# Shaping a nanobody against an AcrR family regulator

The target is a bacterial transcriptional regulator of the AcrR family. The binding site is a mostly helical surface interrupted by a loop, with both hydrophobic and charged side chains.

Target sequence: MSDKFDKQDDALEPVSPTDRRVRADAQRNLDGLLQAAMTVFAESGVDAPVREIAKKAGVGVGTVYRHFSQRSDLIKAVFRREIDACADAASVLAKEHGPGEALAQWMQRYVDFISAKRGLAAALHSGDPAYEALPAYFDKRLRPALESLLGAAAAAGEIRAGVEPNDLLRAVASLCTSANDVGADHSRRMVALLVDGLRYGANRHNHK

Starting nanobody: EVQLVESGGGLVQAGGSLRLSCVASGIDVSKYSMAWYRQPPGNERDWVATIYKDRIDYADSVKGRFTVSRDNAKNTLYLQMNSLEPEDTATYYCWDWFGIIWGQGTLVTVSS

Computed backbone of the complex, before any changes:
Amino acid sequence: MSDKFDKQDDALEPVSPTDRRVRADAQRNLDGLLQAAMTVFAESGVDAPVREIAKKAGVGVGTVYRHFSQRSDLIKAVFRREIDACADAASVLAKEHGPGEALAQWMQRYVDFISAKRGLAAALHSGDPAYEALPAYFDKRLRPALESLLGAAAAAGEIRAGVEPNDLLRAVASLCTSANDVGADHSRRMVALLVDGLRYGANRHNHK
Amino acid sequence: EVQLVESGGGLVQAGGSLRLSCVASGIDVSKYSMAWYRQPPGNERDWVATIYKDRIDYADSVKGRFTVSRDNAKNTLYLQMNSLEPEDTATYYCWDWFGIIWGQGTLVTVSS
Repeated sequence: MSDKFDKQDDALEPVSPTDRRVRADAQRNLDGLLQAAMTVFAESGVDAPVREIAKKAGVGVGTVYRHFSQRSDLIKAVFRREIDACADAASVLAKEHGPGEALAQWMQRYVDFISAKRGLAAALHSGDPAYEALPAYFDKRLRPALESLLGAAAAAGEIRAGVEPNDLLRAVASLCTSANDVGADHSRRMVALLVDGLRYGANRHNHK
Repeated sequence: EVQLVESGGGLVQAGGSLRLSCVASGIDVSKYSMAWYRQPPGNERDWVATIYKDRIDYADSVKGRFTVSRDNAKNTLYLQMNSLEPEDTATYYCWDWFGIIWGQGTLVTVSS
């Protein structure tokens, strides 16, 4: 019988509710896979077997390979997800808290991001050019998030003026790197002290 | 404190050369992956080159024109830029994966 297609696909067909549901389910499955991968990498390192990731995510190994041709593609996606989670938290926190507290809470999320990065360290520190887009993505997402929180807190008089975003990110990364503990609790306490200092600096302005 | 300080930028004519420096403190440039990036005006940061131990990798757009080196005694990373083109105009940044930090950048302007 003929292999011919009917000519008539009129203009765009509306997306059915079933098609919309399938796309939403596919996105949730990908997010669940990336979360499972981060968990496995944190426990077992970036060389962990794909089977272990698939098991944690509740999917077959074939599903992992359909999404990611190479381990580096999976690692990049996991790191981008961690960057996005940290960046996206800024607007949520700004809606939930006053500006100074939103900044303080966000800096704790940044500590969590640095901790997650440790699980990927063997790959990210390797010099492999597969990861060359990640620093630019880091800058694109995290700098505006921090600039927004800092700007709001300074405008409200809740932190000292003149805090440079890059100086703050550098200070926090240095505190987390030099803490020499295995957990994030020490890092969180040190970062809380840093942010408390910025907030007490606001209180030194002259009221006269 | 971990710091990266770039220098050596300036205005240069097309076909010219510049050497950029990135002086590091608080980290050892010989131990970790270090990289050069550039941000053209109004654009995102683009990867230029990475050095890790004895391996150096370059973006296709700069291969054969740019050379990365380092001086471990001065804890300094270099970018030698030859045969410069107007599209090389950008602020050039040093990046460090260990500290997750950028330098402040140095501006290179290549006039046609």

Positions are counted sequentially along each chain, without an antibody numbering scheme. All structures and binding changes here come from computation, and none from the lab. Each mutant is built on and compared with the template, meaning the best design so far.

## The target loop and the neighboring helices

With S33G, Y52F and F98L, predicted binding weakens sharply. In the template, the binder's S33 rests on target H125, Y52 on target S126 and G127, and F98 on target T177. The mutant has no reliable pose, so we cannot tell which contact matters.

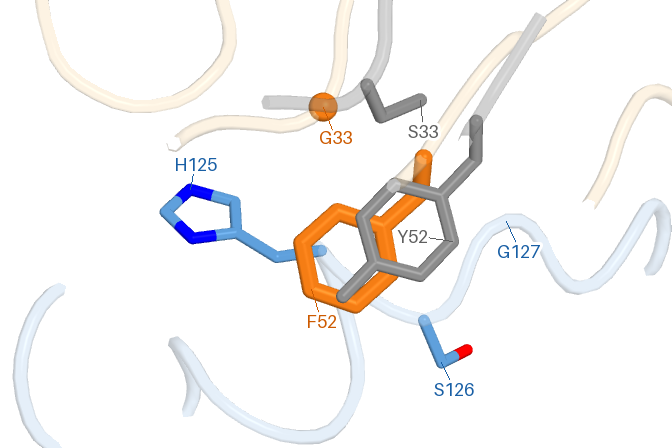
Binder mutations Y52F and S33G near target H125, S126 and G127, with old side chains gray, new ones orange and target residues blue. Here and below, any dashes link polar atoms that lie close in one sampled model; some don't hold up in repeat predictions, and the text doesn't count them.

The binder bearing D57S, F98R and I100F is predicted to engage the target more tightly than the template does. In CDR3, I100 touches target K117 and F138, while the larger F100 also reaches F79 and F113. R98 leaves target T177 for H125, and S57 largely lets go of target P129. Binder W97 shifts too, trading target F79, L134 and a hydrogen bond to K117 for Y131. Filling an aromatic pocket with a ring is a plausible benefit, though the three mutations share the credit. This becomes the template.

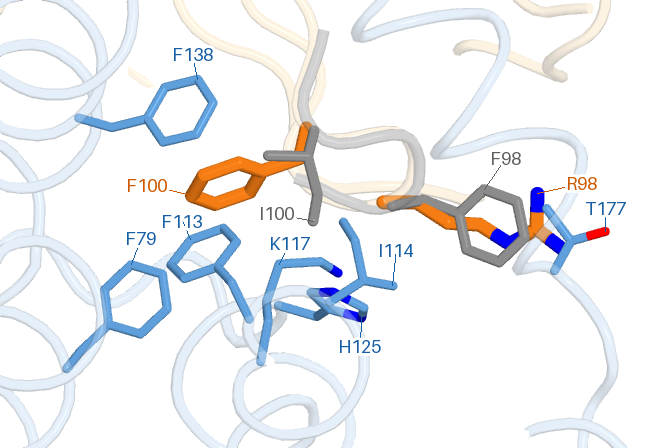
I100F and F98R among target F79, F113, K117, H125, F138 and T177.

The paired mutations W95Y and F100S in the binder greatly weaken predicted binding. Y95 keeps target P135 but loses F138. S100 hydrogen-bonds to target K117 and gives up the phenylalanine's packing, including all three aromatic partners. Lost hydrophobic contact at either position could be responsible.

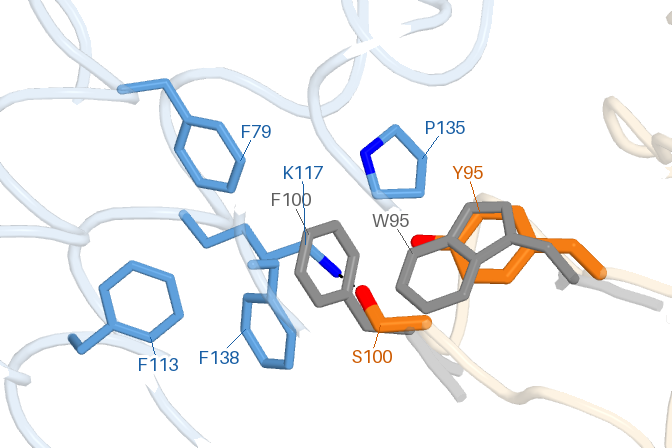
F100S and W95Y beside target F79, F113, K117, P135 and F138.

M34L and R55K on the binder: predicted binding up versus the template. Residue 34 makes no lasting target contact in either form, and K55 only grazes target S126, whose backbone R55 had hydrogen-bonded. Binder I101 picks up target A173, but the contacts offer no clear explanation. Both mutations are carried forward.

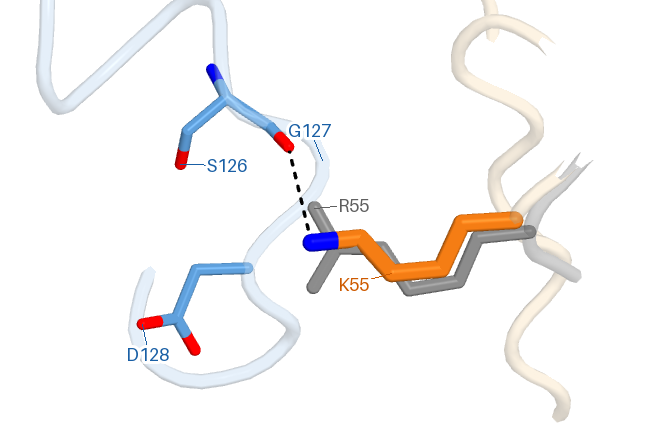
R55K next to target S126, G127 and D128.

## CDR3 and the aromatic pocket

With V29I, G99S and F100G, modelled binding falls steeply, and no dependable pose emerges. In the template, V29 has no stable target contact and G99 only brushes target A173. Stripping the ring from F100 is the obvious suspect, but it is not tested alone.

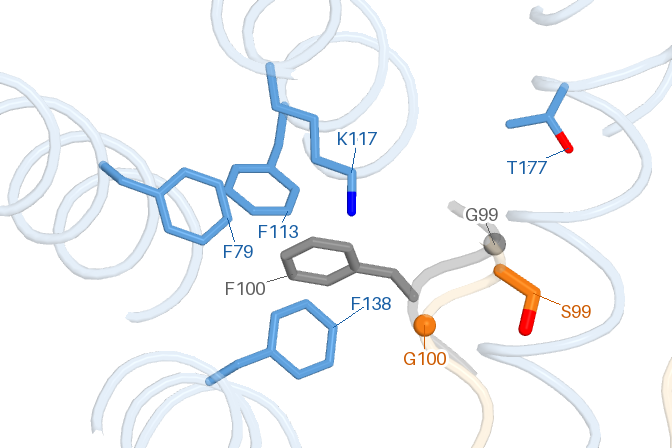
F100G and G99S with target F79, F113, K117, F138 and T177.

The binder bearing F100H is expected to hold the target far less tightly than the template does. Histidine keeps target F113, K117 and F138, adds I114 and hydrogen-bonds to K117, but loses F79. Elsewhere, the binder slips from target G127, H125 and A173. This single mutation suggests that a smaller, polar ring suits the greasy pocket poorly, even with a new hydrogen bond.

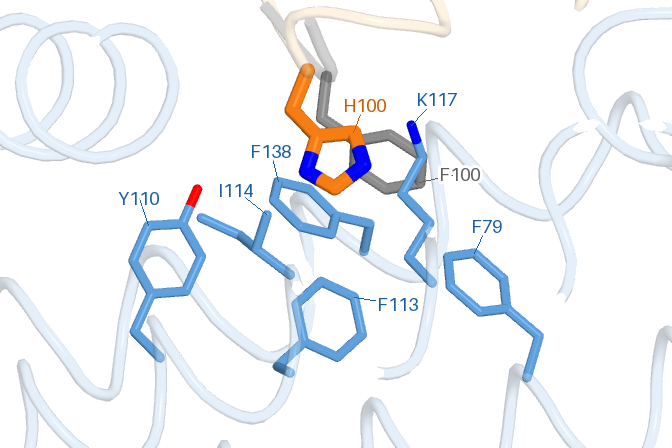
F100H among target F79, Y110, F113, I114, K117 and F138.

The CDR mutations Y52R, W97Q and G99Y in the binder weaken predicted binding. W97 spans target L124, Y131 and P135, whereas Q97 keeps only L124, bonding to its backbone. R52 exchanges target G127 for a hydrogen bond to the H125 backbone, and Y99 reaches target T177. The new contacts may not repay the loss of tryptophan's broad face.

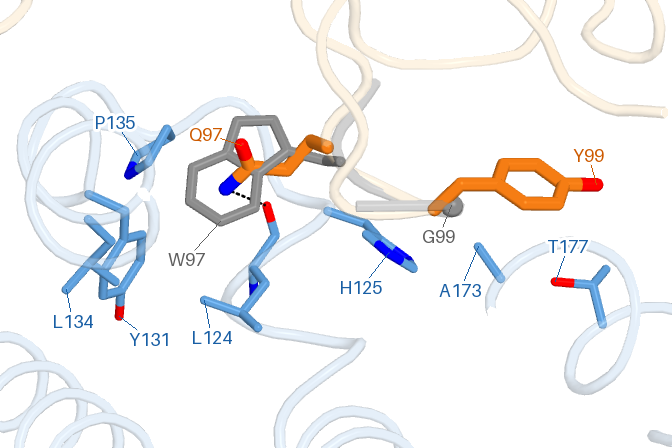
W97Q and G99Y near target L124, H125, Y131, P135, A173 and T177.

## Where the loop meets the pocket

S33Y and Y52F on the binder: computed binding down versus the template. Y33 presses on target H125 and G127, which serine only skims, while F52 keeps the tyrosine's contacts with target S126 and G127. Binder I101 loses target A173, hinting that added bulk at the loop nudges the whole nanobody.

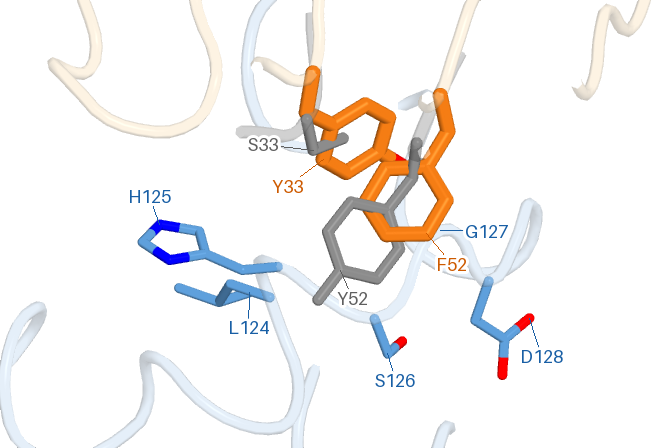
Y52F and S33Y along target residues L124 to D128.

With S33L and F100W, predicted binding drops sharply. L33 settles against target G127. W100 loses target F113 but spreads onto L124, L134 and P135, and bonds to the L124 backbone. Meanwhile, binder W95 loses target F138 and W97 loses L124. The bigger ring seems to gain contacts at its neighbors' expense.

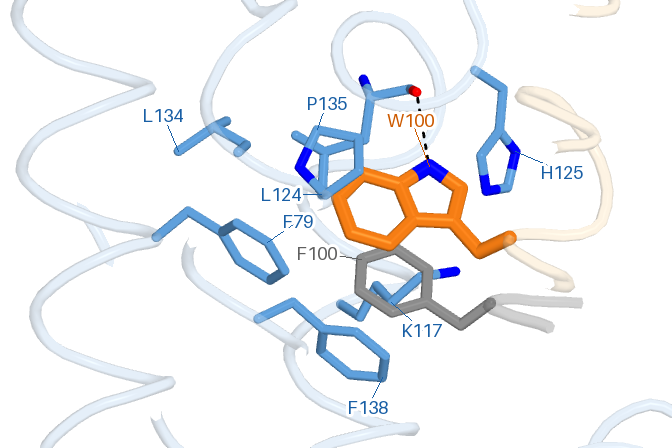
F100W against target F79, K117, L124, L134, P135 and F138.

The binder bearing T50F, R98K and F100Y is predicted to grip much less tightly than the template. F50 packs on target G127, which threonine hardly touches, and binder Y52 loses that contact. K98 retains the backbone hydrogen bond to target K117, but both it and binder W97 lose their contact with target H125. Y100 keeps all of phenylalanine's partners. Burying its hydroxyl could be costly, as could crowding the loop.

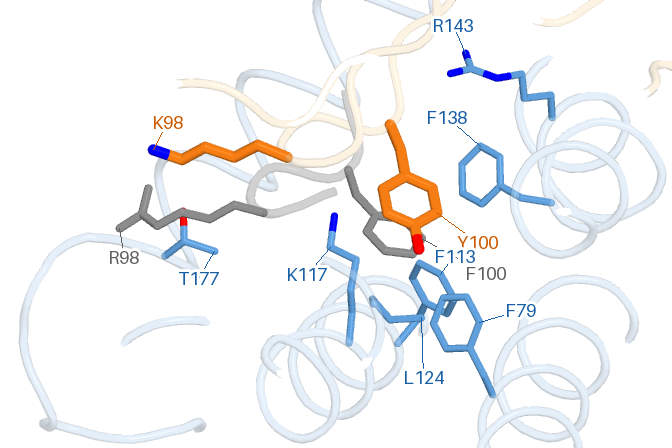
F100Y and R98K with target F79, F113, K117, L124, F138 and T177.

The CDR3 mutation W95K in the binder severely weakens modelled binding and leaves no trustworthy pose. W95 lies against target P135 and F138. A flexible, charged lysine is probably a poor substitute for a flat ring on this nonpolar patch.

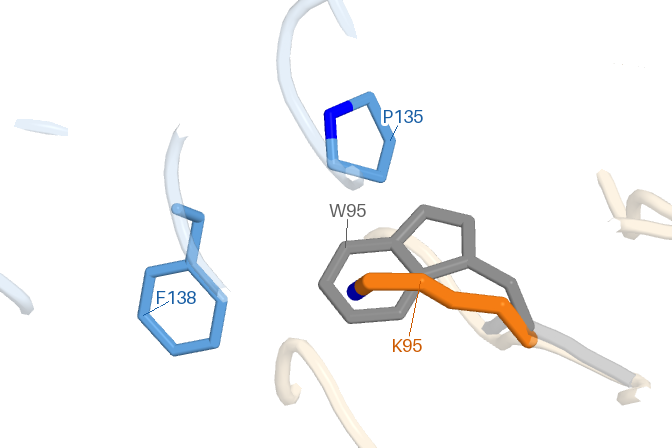
W95K, laid onto the template's pose, beside target P135 and F138.

S33L alone on the binder: expected binding down versus the template. Leucine packs on target H125 and G127 where serine barely reaches, yet binder Y52 loses G127 and I101 loses target A173. As with tyrosine, extra bulk seems to disturb other contacts. The drop is smaller than with S33L and F100W together, suggesting that the tryptophan carries its own cost.

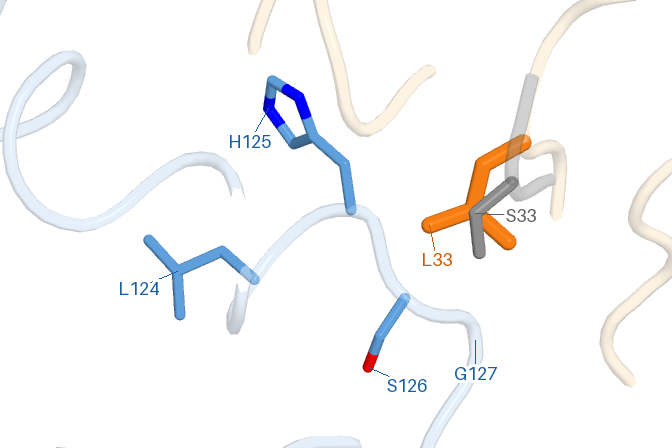
S33L next to target L124, H125, S126 and G127.

## The edges of the interface

With G99D, predicted binding improves. Glycine only brushes target A173, and aspartate is scarcely more involved, lightly touching K117, A173 and T177. Elsewhere, binder E1 forms a salt bridge with target R170, and F100 gains target L124. A negative charge may suit the nearby lysine, or the substitution may settle CDR3. G99D joins the template.

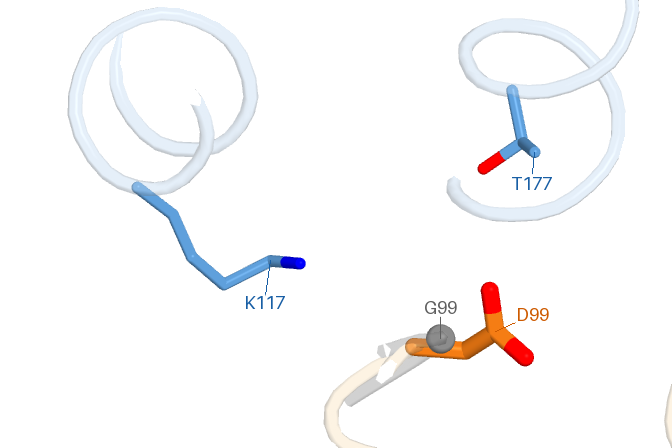
G99D near target K117 and T177.

The binder bearing Y52N and K55N is predicted to engage the target about as tightly as the template does. N52 preserves the packing on target S126 and G127 and adds a hydrogen bond to the S126 backbone, so a ring appears optional here. Residue 55 makes no steady contact either way. Binder E1 loses its salt bridge with no net cost apparent, and the template stays unchanged.

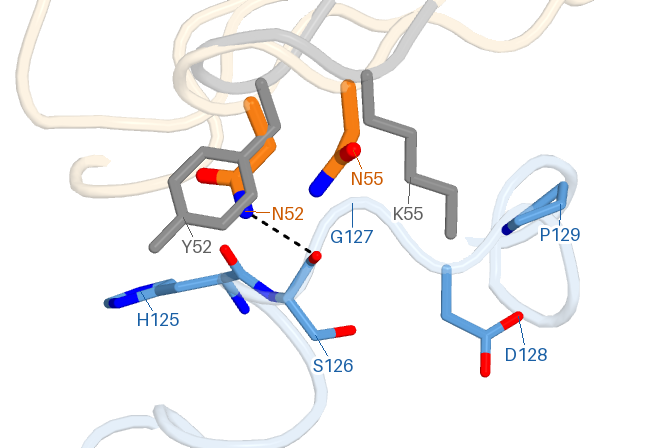
Y52N and K55N along target residues H125 to P129.

The CDR mutations S57Y and R98L in the binder weaken computed binding. Y57 packs on target G127 and P129, which serine only grazes, and L98 keeps the backbone bond to target K117. The contacts do not explain the decline, though losing a charge at an exposed position might contribute.

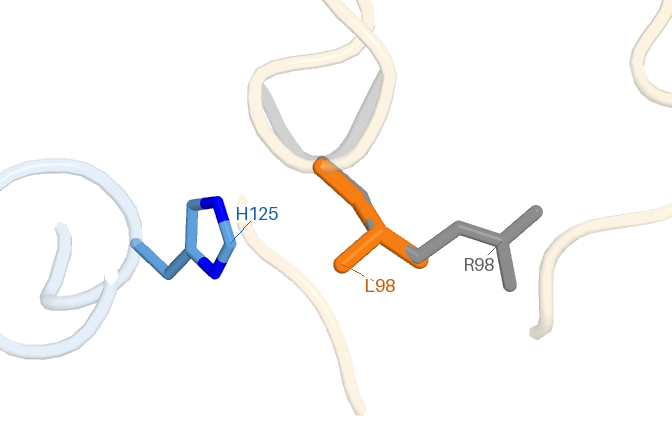
R98L beside target H125.

## What this target wants

The best design carries M34L, R55K, D57S, F98R, G99D and I100F. It is predicted to bind far better than the starting nanobody, and its modelled interface is confident.

Best design: EVQLVESGGGLVQAGGSLRLSCVASGIDVSKYSLAWYRQPPGNERDWVATIYKDKISYADSVKGRFTVSRDNAKNTLYLQMNSLEPEDTATYYCWDWRDFIWGQGTLVTVSS

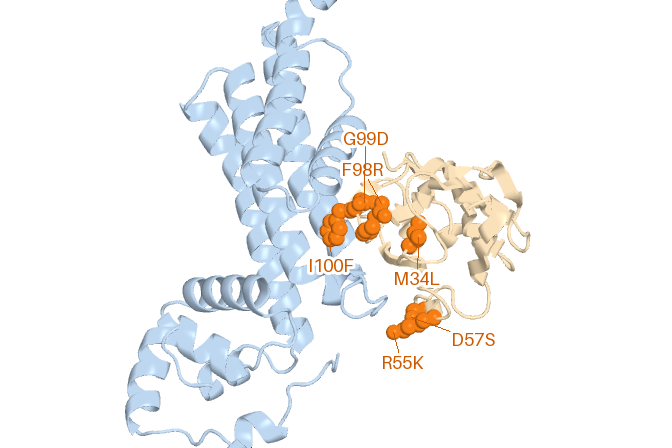
The whole complex, with the target pale blue, the binder pale orange and side chains that differ from the start as orange spheres.

The predictions favor an aromatic core in CDR3: W95 on target P135 and F138, W97 across L124, Y131 and P135, and F100 against F79, K117, L124 and F138. Position 100 appears to want a nonpolar ring of phenylalanine's size. Every mutant replacing that phenylalanine fares much worse, although only histidine is tested alone.

Beside this core, the models favor aspartate at binder position 99 and, less certainly, arginine at 98. The framework adds contacts that no mutation probes directly: Y37 and W47 meet target E132, while E44 and R45 form salt bridges with target K140 and D139.

Along the target loop, the predictions favor a light touch, with serine at binder positions 33 and 57 and tyrosine or asparagine at 52. They argue against bulk at 33, against replacing the core rings with polar side chains, and against adding contacts that displace those the binder already makes.